# Redesigning a minibinder against a clostridial toxin: a residue-by-residue notebook

The target is a toxin from Clostridia; the sequence used may be a single domain of it.

Target sequence: MPYQYVEDFLDECGKLIDARQVDPFTNNPETKATLNILGYNPRVMLQEIKELEPDTLYKGPVPDIDSKYLGNVWIFKKDIQGYVIYIKLKIRIYRHYRELFVMSFHIDRPRKN

Starting binder sequence: SDEPRLVPEARRLLRELRRALRERAPGEDVRRLLRLIFREDGSPAAKRAVERVLAEAEARATSPAEREQTRDWAQYAAWLAAPDSELQ

Co-folded model of the target and the binder:
């Protein structure tokens, strides 16, 4: 499996964003609502993702068993404007290219803990 | 017309995009086609051709949600097609 370490995963995310090989999935209702609250357009969201540090990793890599595309899921939590933002990412792997899929970028819903 | 100026594979993908929009294909498929078109042909002609196809789809939209989705695709396409000097 590619990207066993969070540092390698995040480095590739940055490269994919620079290459515009990204699906920002801003039609996700929770992501759209969060971007509106933060006053972000998708480009600013992608810049926040480029700036993720390894110590913001919450969970991953974990298999995405419901997807027709190869690639693991990585989940980060980052403080932005006083909110904890839940960021769920996957690098989709195709025969001849890769793309970053921003599955979630939204205000976290903690489990009361 | 800009369509005859496109690289042949981009022209084929543009026809697929037009069909996908008319058939109301899932948004993931539409976004994938947009990425593939601009991967094949990043020219101003390709940008204008895609803008035309998305404008046609917006004109056919029958609900506010459908119009908003089409505008989101247009914004995404504009980002995909923008020169690096405009990305900030």
């Amino acid at each position: 499996m590619p990207y066993q370490y969070v540092e390698d995963f995040l480095d590739e995310c940055g490269k994919l964003i620079d290459a515009r090989q990204v699906d920002p999935f801003t039609n996700n209702p929770e992501t759209k609502a969060t971007l509106n609250i933060l006053g972000y357009n998708p480009r600013v969201m992608l810049q926040e993702i480029k700036e993720l540090e390894p110590d913001t990793l919450y969970k991953g890599p974990v298999p995405d068993i419901d997807s027709k595309y190869l690639g693991n899921v990585w989940i980060f939590k980052k403080d932005i404007q006083g909110y904890v933002i839940y960021i769920k990412l996957k690098i989709r792997i195709y025969r001849h290219y890769r793309e970053l899929f921003v599955m979630s970028f939204h205000i976290d819903r903690p489990r009361k803990n | 017309s800009d369509e005859p100026r496109l690289v042949p594979e981009a022209r084929r993908l543009l026809r697929e995009l037009r069909r996908a929009l008319r058939e109301r294909a899932p948004g993931e498929d539409v976004r994938r086609l947009l990425r593939l078109i601009f991967r094949e042909d990043g020219s101003p002609a390709a940008k204008r051709a895609v803008e035309r196809v998305l404008a046609e789809a917006e004109a056919r939209a029958t609900s506010p949600a459908e119009r908003e989705q089409t505008r989101d695709w247009a914004q995404y396409a504009a980002w995909l097609a923008a020169p690096d000097s405009e990305l900030q």

All structures and outcomes below were computed by a model that judged the interface in silico; nothing was measured in a laboratory.

## Helix 2 against the target's strands and Asp23

Trial 1 combined the mutations Glu28Ala and Gln75Arg. Predicted affinity fell, and the parent sequence stayed as it was. In the parent, the binder's Glu28, on helix 2, hydrogen-bonded to the target's Tyr69 and formed a salt bridge with the target's Arg92. Gln75, on helix 4, had no steady partner. The model could not place either new side chain reliably, so no replacement contacts can be described. Alanine has neither charge nor a polar group, so losing the partner of Arg92 is a plausible cause, though Gln75Arg may have contributed.

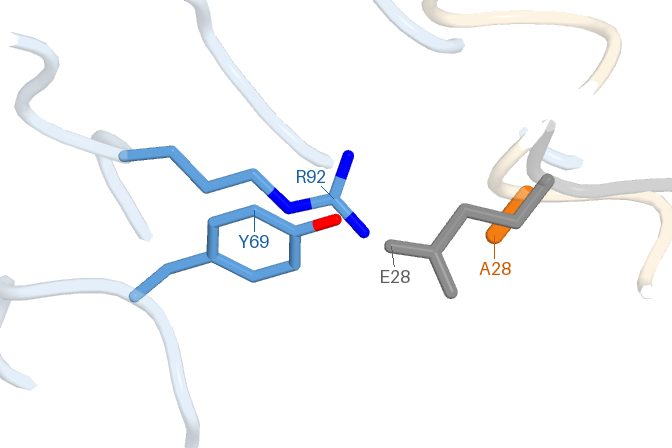
Close-up of Glu28Ala with the target's Tyr69 and Arg92; the old side chain is gray, the new one orange and the target's residues blue. Here and below, any dashes link polar atoms that lie close in one sampled model; some don't hold up in repeat predictions, and the text doesn't count them.

Trial 2 paired Arg31Leu, on helix 2, with Glu86Lys, in the C-terminal loop. The result was a predicted loss, and neither mutation was kept. Arg31 had lain against the target's Asp23 and formed a salt bridge with it, while Glu86 made only marginal contact with the target's Arg43. Neither substitute settled into a trustworthy position. Leucine is uncharged and cannot answer Asp23, which probably mattered, but the two mutations were not separated.

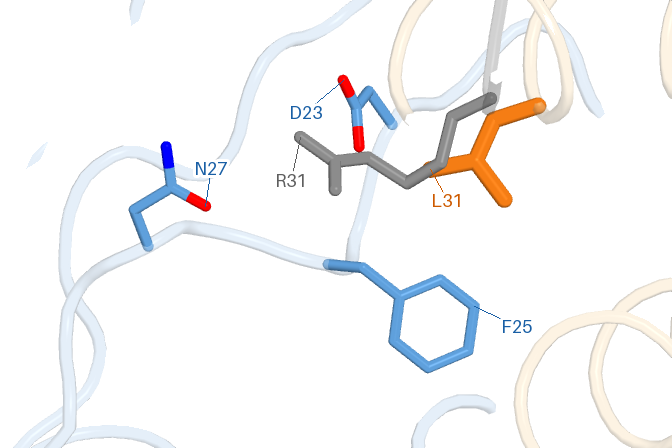
Close-up of Arg31Leu with the target's Asp23, Phe25 and Asn27.

Trial 3 brought together Arg32Lys, Arg39His and Glu86Asn. The variant ranked lower than the parent sequence, which was retained. Arg32 had hydrogen-bonded to the target's Tyr94 and Tyr97 and rested on both rings; Arg39, one helical stretch further on, also lay against Tyr97. Glu86 again had only a marginal contact with Arg43. The new side chains were not modelled with confidence. Lysine keeps the positive charge of arginine, so a lost charge at position 32 cannot be the explanation, and the contacts do not show which mutation was responsible.

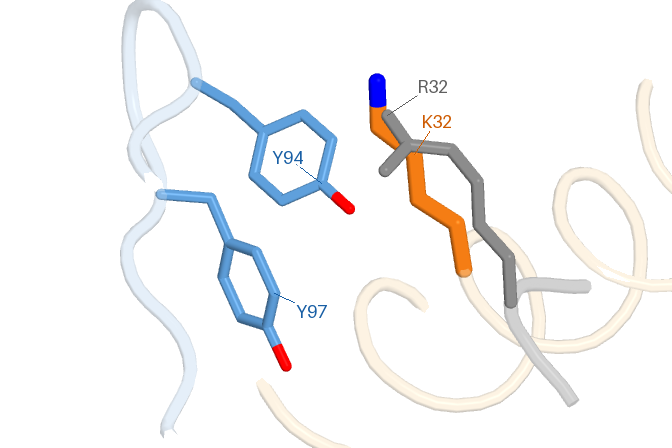
Close-up of Arg32Lys with the target's Tyr94 and Tyr97.

## Helix 4 beside Lys32, Arg20 and Pro24

Trial 4 joined three helix 4 mutations: Glu68Tyr, Asp72Ser and Leu80Tyr. Predicted affinity dropped, and the parent sequence was unchanged. Glu68 and Asp72 had both formed salt bridges with the target's Lys32. Leu80 had contributed through its backbone, which hydrogen-bonded to the target's Arg20. None of the three replacements had a dependable placement. Tyrosine and serine are both uncharged, so Lys32 probably lost its acidic partners; the share due to Leu80Tyr is unknown.

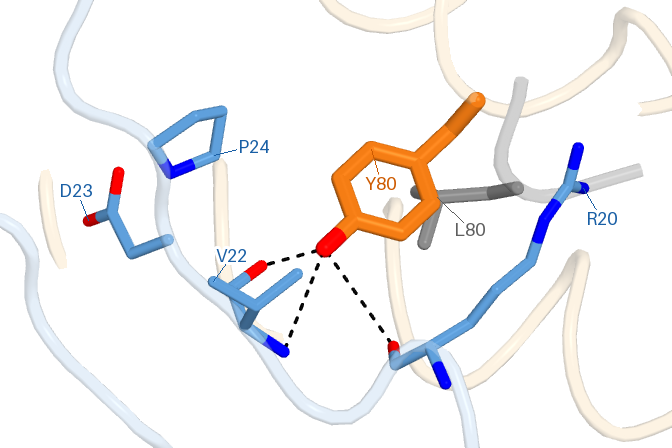
Close-up of Leu80Tyr with the target's Arg20, Val22, Asp23 and Pro24.

Trial 5 tested Tyr76Lys on helix 4 along with Gln88Arg at the C-terminus. This too was a predicted loss, and the parent sequence carried on. The side chain of Tyr76 had hydrogen-bonded to the backbone of the target's Val22 and covered the target's Pro24. Gln88 had no lasting contact. The model was unsure where either new residue would sit. Lysine has no aromatic ring to lay against Pro24, a likely but unproven reason for the drop.

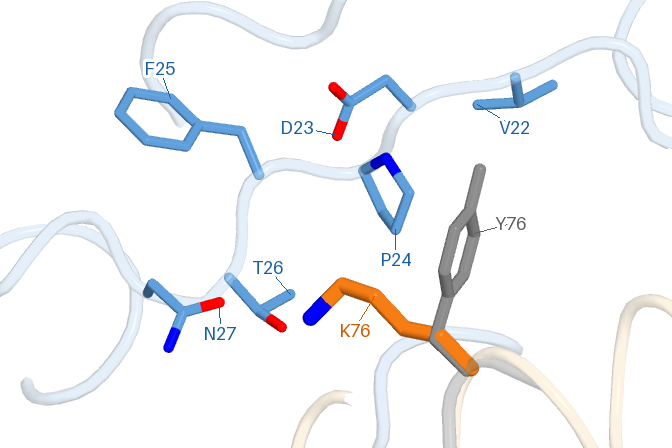
Close-up of Tyr76Lys, laid onto the earlier design's pose, with the target's Val22, Asp23, Pro24, Phe25, Thr26 and Asn27.

Trial 6 made the mutations Gln75Glu and Ala81Phe, both on helix 4. Predicted affinity rose, and both became part of the new parent sequence. The contacts say little about why. Position 75 had no steady target partner before or after, and position 81 grazed the target's Arg20 in both versions. The one recorded gain was elsewhere: the binder's Phe38, on helix 2, now rested on Arg20. Whether that accounts for the improvement, and which mutation brought it about, remains open.

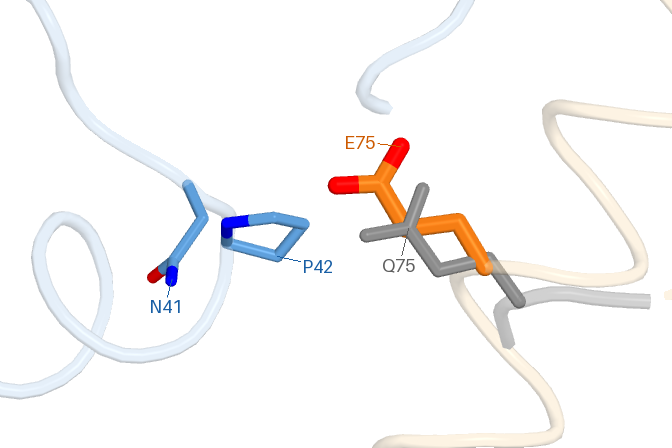
Close-up of Gln75Glu with the target's Asn41 and Pro42.

## Helix 2 from Glu28 to Arg39

Trial 7 combined Glu28Arg and Arg39Ala, on helix 2, with Asp84Asn in the C-terminal loop. The predicted loss was large, and all three were dropped. Glu28 had been paired with the target's Arg92, Arg39 had lain on the target's Tyr97, and Asp84 had formed a salt bridge with the target's Arg20. The mutated residues could not be positioned with confidence. Arginine at 28 would offer a positive charge to the positive Arg92, a probable source of repulsion, but the other two mutations also put existing contacts at risk.

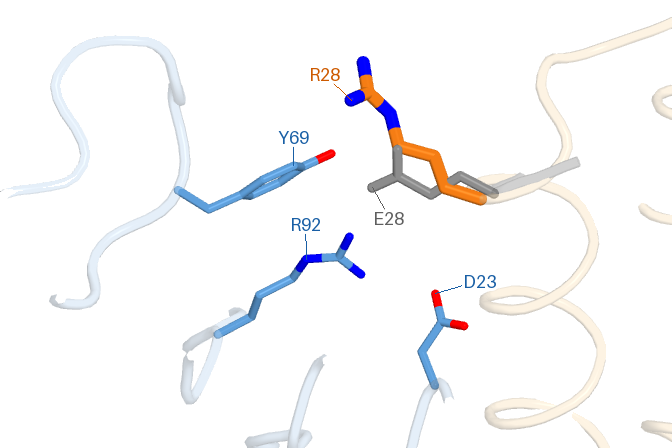
Close-up of Glu28Arg with the target's Asp23, Tyr69 and Arg92.

Trial 8 paired Arg35His with Phe81Val, the latter altering a residue introduced in trial 6. The variant ranked far lower, so Arg35 and Phe81 stayed. In the parent, Arg35 lay against the target's Val22 and Asp23 and formed salt bridges with Asp23 and Glu99, although it was also close to the like-charged Arg92. Phe81 only grazed Arg20. The new side chains lacked a reliable pose. Histidine is shorter than arginine and often uncharged, so it may have served the two acidic residues poorly in that arrangement.

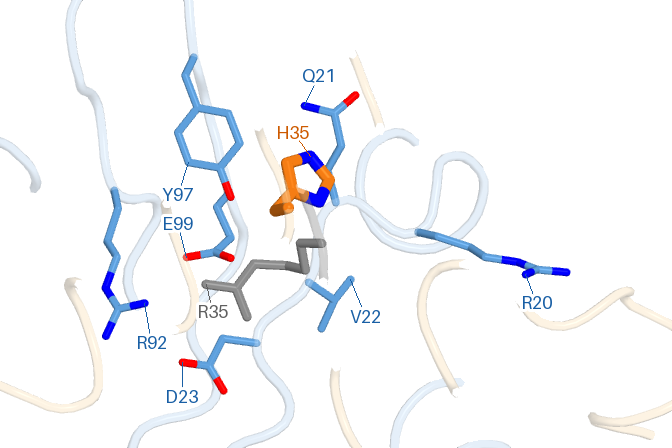
Close-up of Arg35His with the target's Arg20, Gln21, Val22, Asp23, Arg92, Tyr97 and Glu99.

Trial 9 introduced Leu36Arg and Phe38Tyr on helix 2. The outcome was a predicted gain, and both mutations were carried forward. Position 36 had no steady target contact with either residue. At position 38, phenylalanine and tyrosine alike rested on the target's Arg20. Tyrosine keeps the aromatic ring and adds a hydroxyl group, but no new hydrogen bond appeared, so the contacts leave the improvement unexplained.

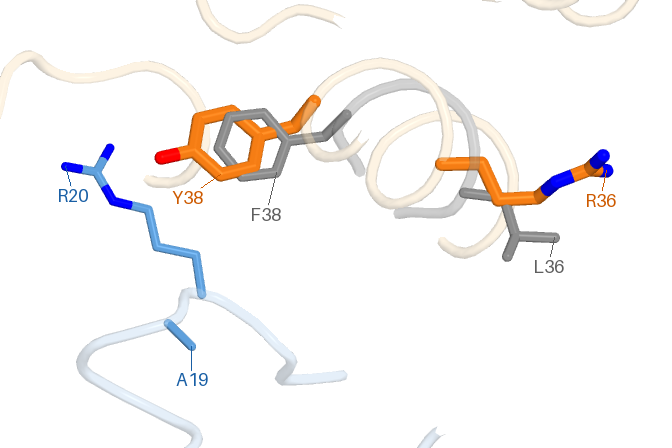
Close-up of Phe38Tyr and Leu36Arg with the target's Ala19 and Arg20.

Trial 10 grouped Arg15Glu, on helix 1, with Asp29Glu and Arg32Ile, on helix 2. Predicted affinity fell sharply, and the parent sequence was kept. Arg15 and Asp29 had no steady target contacts. Arg32 no longer held the tyrosines as it had in the starting design; its notable neighbor was the target's Arg92, of like charge. Isoleucine would remove that apparent repulsion, yet the variant did much worse. With no confident placement for any new side chain, the contacts cannot say why.

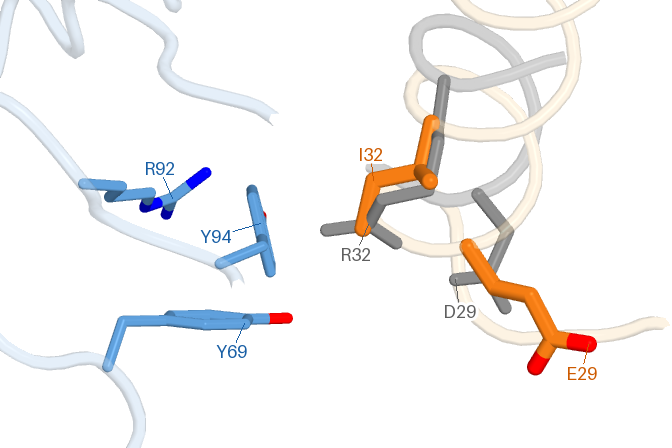
Close-up of Arg32Ile and Asp29Glu with the target's Tyr69, Arg92 and Tyr94.

Trial 11 placed Arg32Ile beside a different partner, Gly27Gln, at the start of helix 2. Again the predicted loss was large, and the parent sequence stood. Gly27 had made no steady contact, and Arg32 was still near the like-charged Arg92. Neither new residue was located reliably. Glutamine is much bulkier than glycine and may have fitted badly there, but this is only an inference, and the trial does not isolate Arg32Ile.

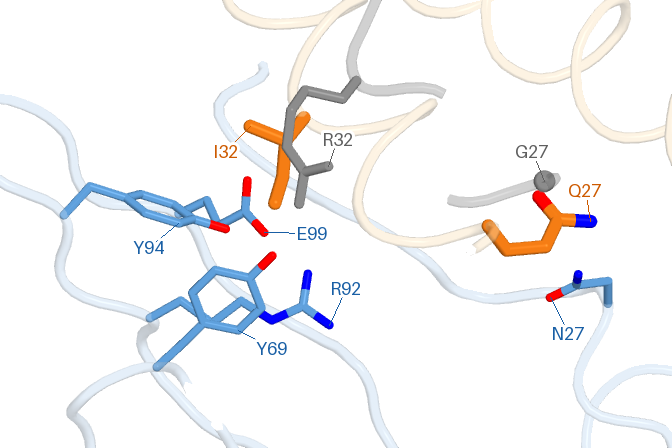
Close-up of Arg32Ile and Gly27Gln with the target's Asn27, Tyr69, Arg92, Tyr94 and Glu99.

Trial 12 combined Arg32Ile, Arg35Gly and Arg39His, all on helix 2. This variant ranked far higher, and all three mutations entered the new parent sequence. The binder shifted on the target. Ile32 now lay against the target's Tyr69 and Arg92, the backbone of Gly35 hydrogen-bonded to Tyr97, and His39 hydrogen-bonded to Gln21 while still covering Tyr97. Glu28 exchanged its salt bridge with Arg92 for a hydrogen bond to Ser67 and packing on Tyr69. There were costs: Arg35's salt bridges with Asp23 and Glu99 disappeared, Arg31 and Glu68 lost packing on Asp23 and Lys32 respectively, and the binder's Arg12 came close to the like-charged Arg95. Glycine's small size may have let helix 2 settle differently. Arg32Ile had been part of two large predicted losses, so the credit belongs to the combination.

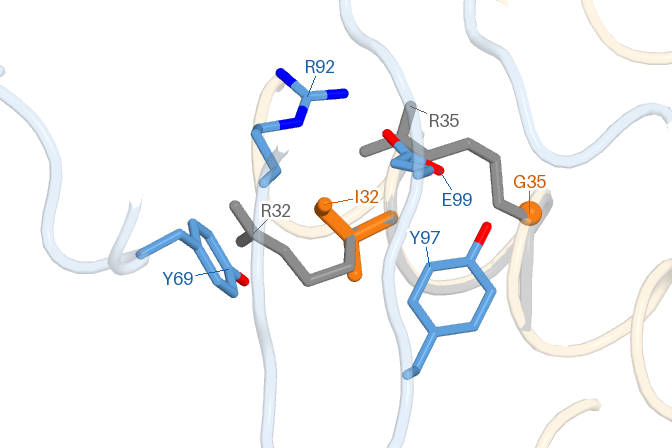
Close-up of Arg35Gly and Arg32Ile, with the old binder laid onto the new pose, and the target's Tyr69, Arg92, Tyr97 and Glu99.

## Helices 2 and 4 around Arg20, Asp23 and the tyrosines

Trial 13 tested Asp29Ile and Tyr38His on helix 2 with Tyr76His on helix 4. Predicted affinity declined, and the parent sequence was retained. Asp29 had formed a salt bridge with the target's Lys68 and a hydrogen bond to Tyr69; Ile29 merely packed on Tyr69. His38 still covered Arg20 but lost tyrosine's hydrogen bond to it, and His76 kept contact with Asp23 but not Pro24. Elsewhere, Glu16, Ile32 and Leu33 gained contacts with Tyr94, while Arg36 lost its own there and Leu80 came away from Arg20. The uncharged isoleucine's inability to pair with Lys68 is one likely contributor among several.

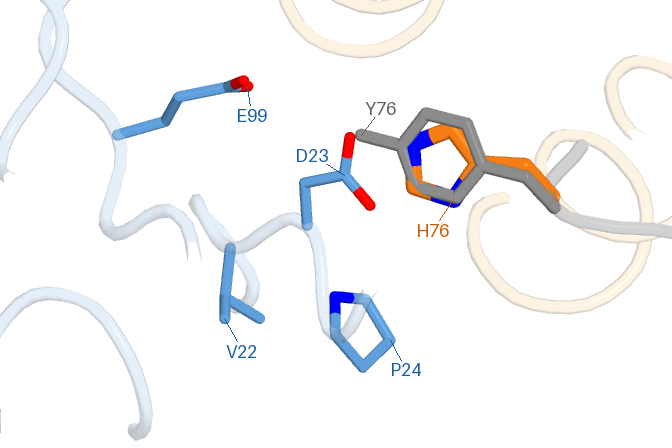
Close-up of Tyr76His with the target's Val22, Asp23, Pro24 and Glu99.

Trial 14 combined Asp29Met, Tyr38Trp and Leu80Trp. The variant ranked far lower, and none of it was kept. At stake were Asp29's contacts with Lys68 and Tyr69, Tyr38's hydrogen bond and packing on Arg20, and Leu80's packing on Arg20 together with its backbone hydrogen bond there. The model offered no firm position for the substitutes. Tryptophan is bulkier than either residue it replaced, so crowding around Arg20 is possible, though the trial cannot separate it from the loss of Asp29's charge.

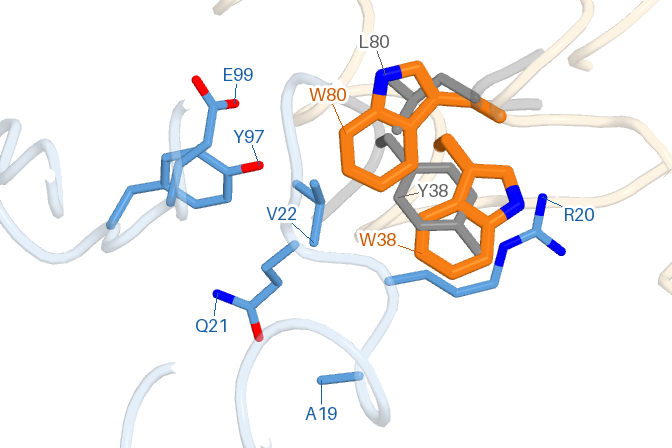
Close-up of Leu80Trp and Tyr38Trp with the target's Ala19, Arg20, Gln21, Val22, Tyr97 and Glu99.

Trial 15 paired Ile32Phe with Gly35Arg, restoring the original residue at 35. A large predicted loss followed, and the parent sequence remained. The pose shifted again. Phe32 covered Tyr94 and Tyr97 instead of Tyr69 and Arg92. Arg35 regained its salt bridges with Asp23 and Glu99, along with its nearness to Arg92, but Gly35's backbone hydrogen bond to Tyr97 was gone. Glu28 paired with Arg92 again and lost Ser67, Arg31 packed on Asp23, His39 reached the backbone of Arg20, and Asp29 lost Lys68. Arginine's bulk was probably hard to reconcile with the parent's pose; the extra salt bridges did not make up for the change.

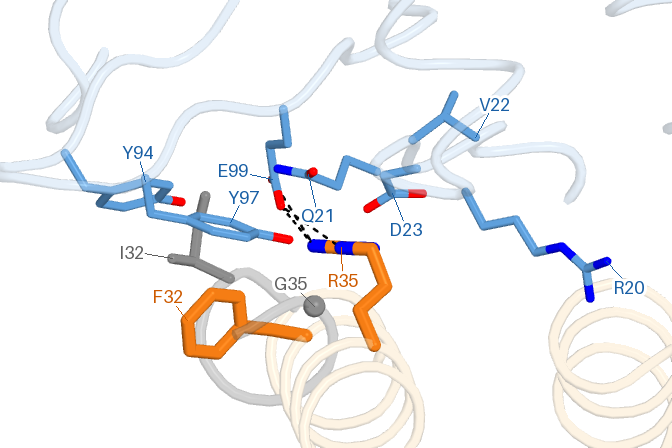
Close-up of Gly35Arg and Ile32Phe with the target's Arg20, Gln21, Val22, Asp23, Tyr94, Tyr97 and Glu99.

Trial 16 joined Arg36Val, on helix 2, to Leu80Val, on helix 4. The outcome was a predicted loss, and both were left out. Val36 still covered Tyr94 and Tyr97, as Arg36 had, and no longer sat near the like-charged Arg95. Val80 kept the backbone hydrogen bond to Arg20 but lost the packing, perhaps because valine is smaller than leucine. New polar contacts arose from Glu9 to Arg95, Glu16 to Tyr94 and Glu28 to Arg92. Against them, Gly35 lost Tyr97, Tyr38 lost its hydrogen bond to Arg20, and Tyr76 left Pro24.

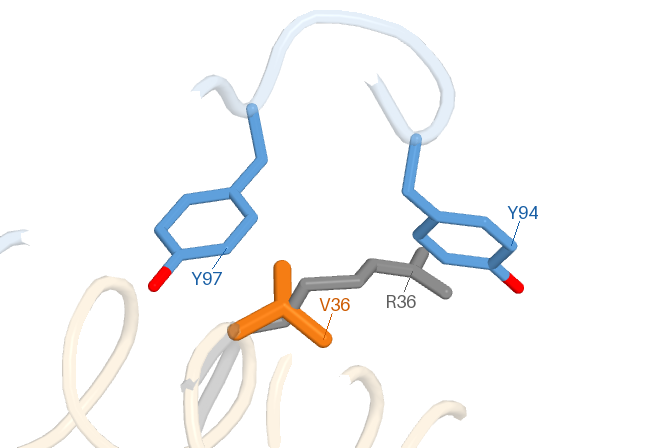
Close-up of Arg36Val with the target's Tyr94 and Tyr97.

Trial 17 combined Arg31Lys with Leu80Phe. Predicted affinity fell steeply, and the parent sequence was unchanged. Arg31 had formed a salt bridge with Asp23, packed on Phe25 and hydrogen-bonded to Asn27, despite lying near Arg92. Lys31 held on to Asp23 alone. Phe80 preserved both of Leu80's contacts with Arg20. Elsewhere, Glu28 regained Arg92 and Tyr76 gained Glu99, but Gly35 lost Tyr97, Tyr38 lost its hydrogen bond to Arg20, and Asp72 lost Asn27. Lysine has fewer hydrogen-bonding groups than arginine, which may explain the lost reach to Asn27.

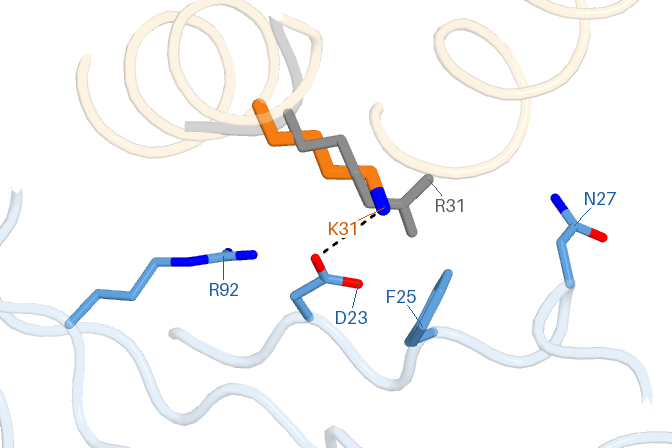
Close-up of Arg31Lys with the target's Asp23, Phe25, Asn27 and Arg92.

## The final complex

The best design overall was the one from trial 12, predicted to be far better than the starting binder. It carries Arg32Ile, Arg35Gly, Leu36Arg, Phe38Tyr, Arg39His, Gln75Glu and Ala81Phe.

Final binder sequence: SDEPRLVPEARRLLRELRRALRERAPGEDVRILLGRIYHEDGSPAAKRAVERVLAEAEARATSPAEREQTRDWAEYAAWLFAPDSELQ

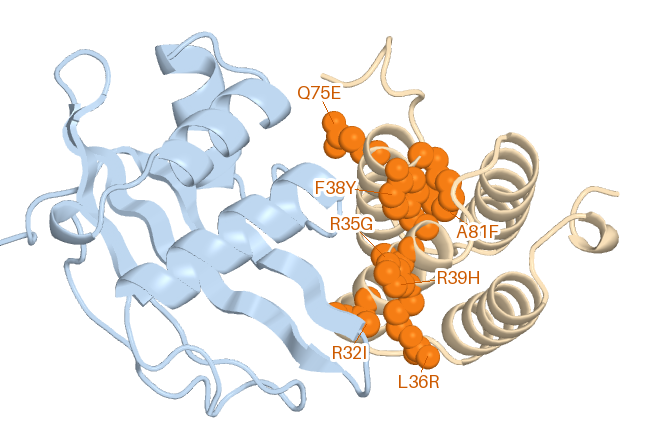
The whole final complex, with the target pale blue, the binder pale orange and the side chains that differ from the start shown as orange spheres.

## What this target wants from a binder

The predictions favor a helix 2 that mixes charged, nonpolar and very small residues. An acid suits position 29, opposite Lys68, and arginine suits 31, where it serves Asp23, Phe25 and Asn27; every replacement tried at either position came with a predicted loss. Glutamate at 28 is also favored, whether it meets Arg92 or Ser67. Isoleucine at 32, glycine at 35 and histidine at 39 worked as a set. Isoleucine without the other two, and arginine restored at 35 beside phenylalanine at 32, both ranked far lower. Arginine at 36 and tyrosine at 38 arrived together, so their separate merits are unknown, but later changes at each were part of predicted losses.

On helix 4, tyrosine at 76 is favored for covering Pro24, and leucine at 80 for packing on Arg20: smaller and larger residues at 80 all appeared in losing combinations. Trp79 touches Arg20, Val22, Pro24, Pro42 and Leu46 in the final model, but it was never varied, so its importance is inferred from contacts alone. In the loop that follows, Asp84 offers Arg20 an opposite charge.

The predictions advise against placing a positive charge at 28, removing the acid at 29, or putting bulk at 35 in the final pose. They also caution against counting salt bridges in isolation: the largest predicted gain gave up several, and regaining them did not preserve it. Since nearly every trial changed more than one residue, and no trial tested a mutation alone, these lessons are best read as preferences to be tested one at a time.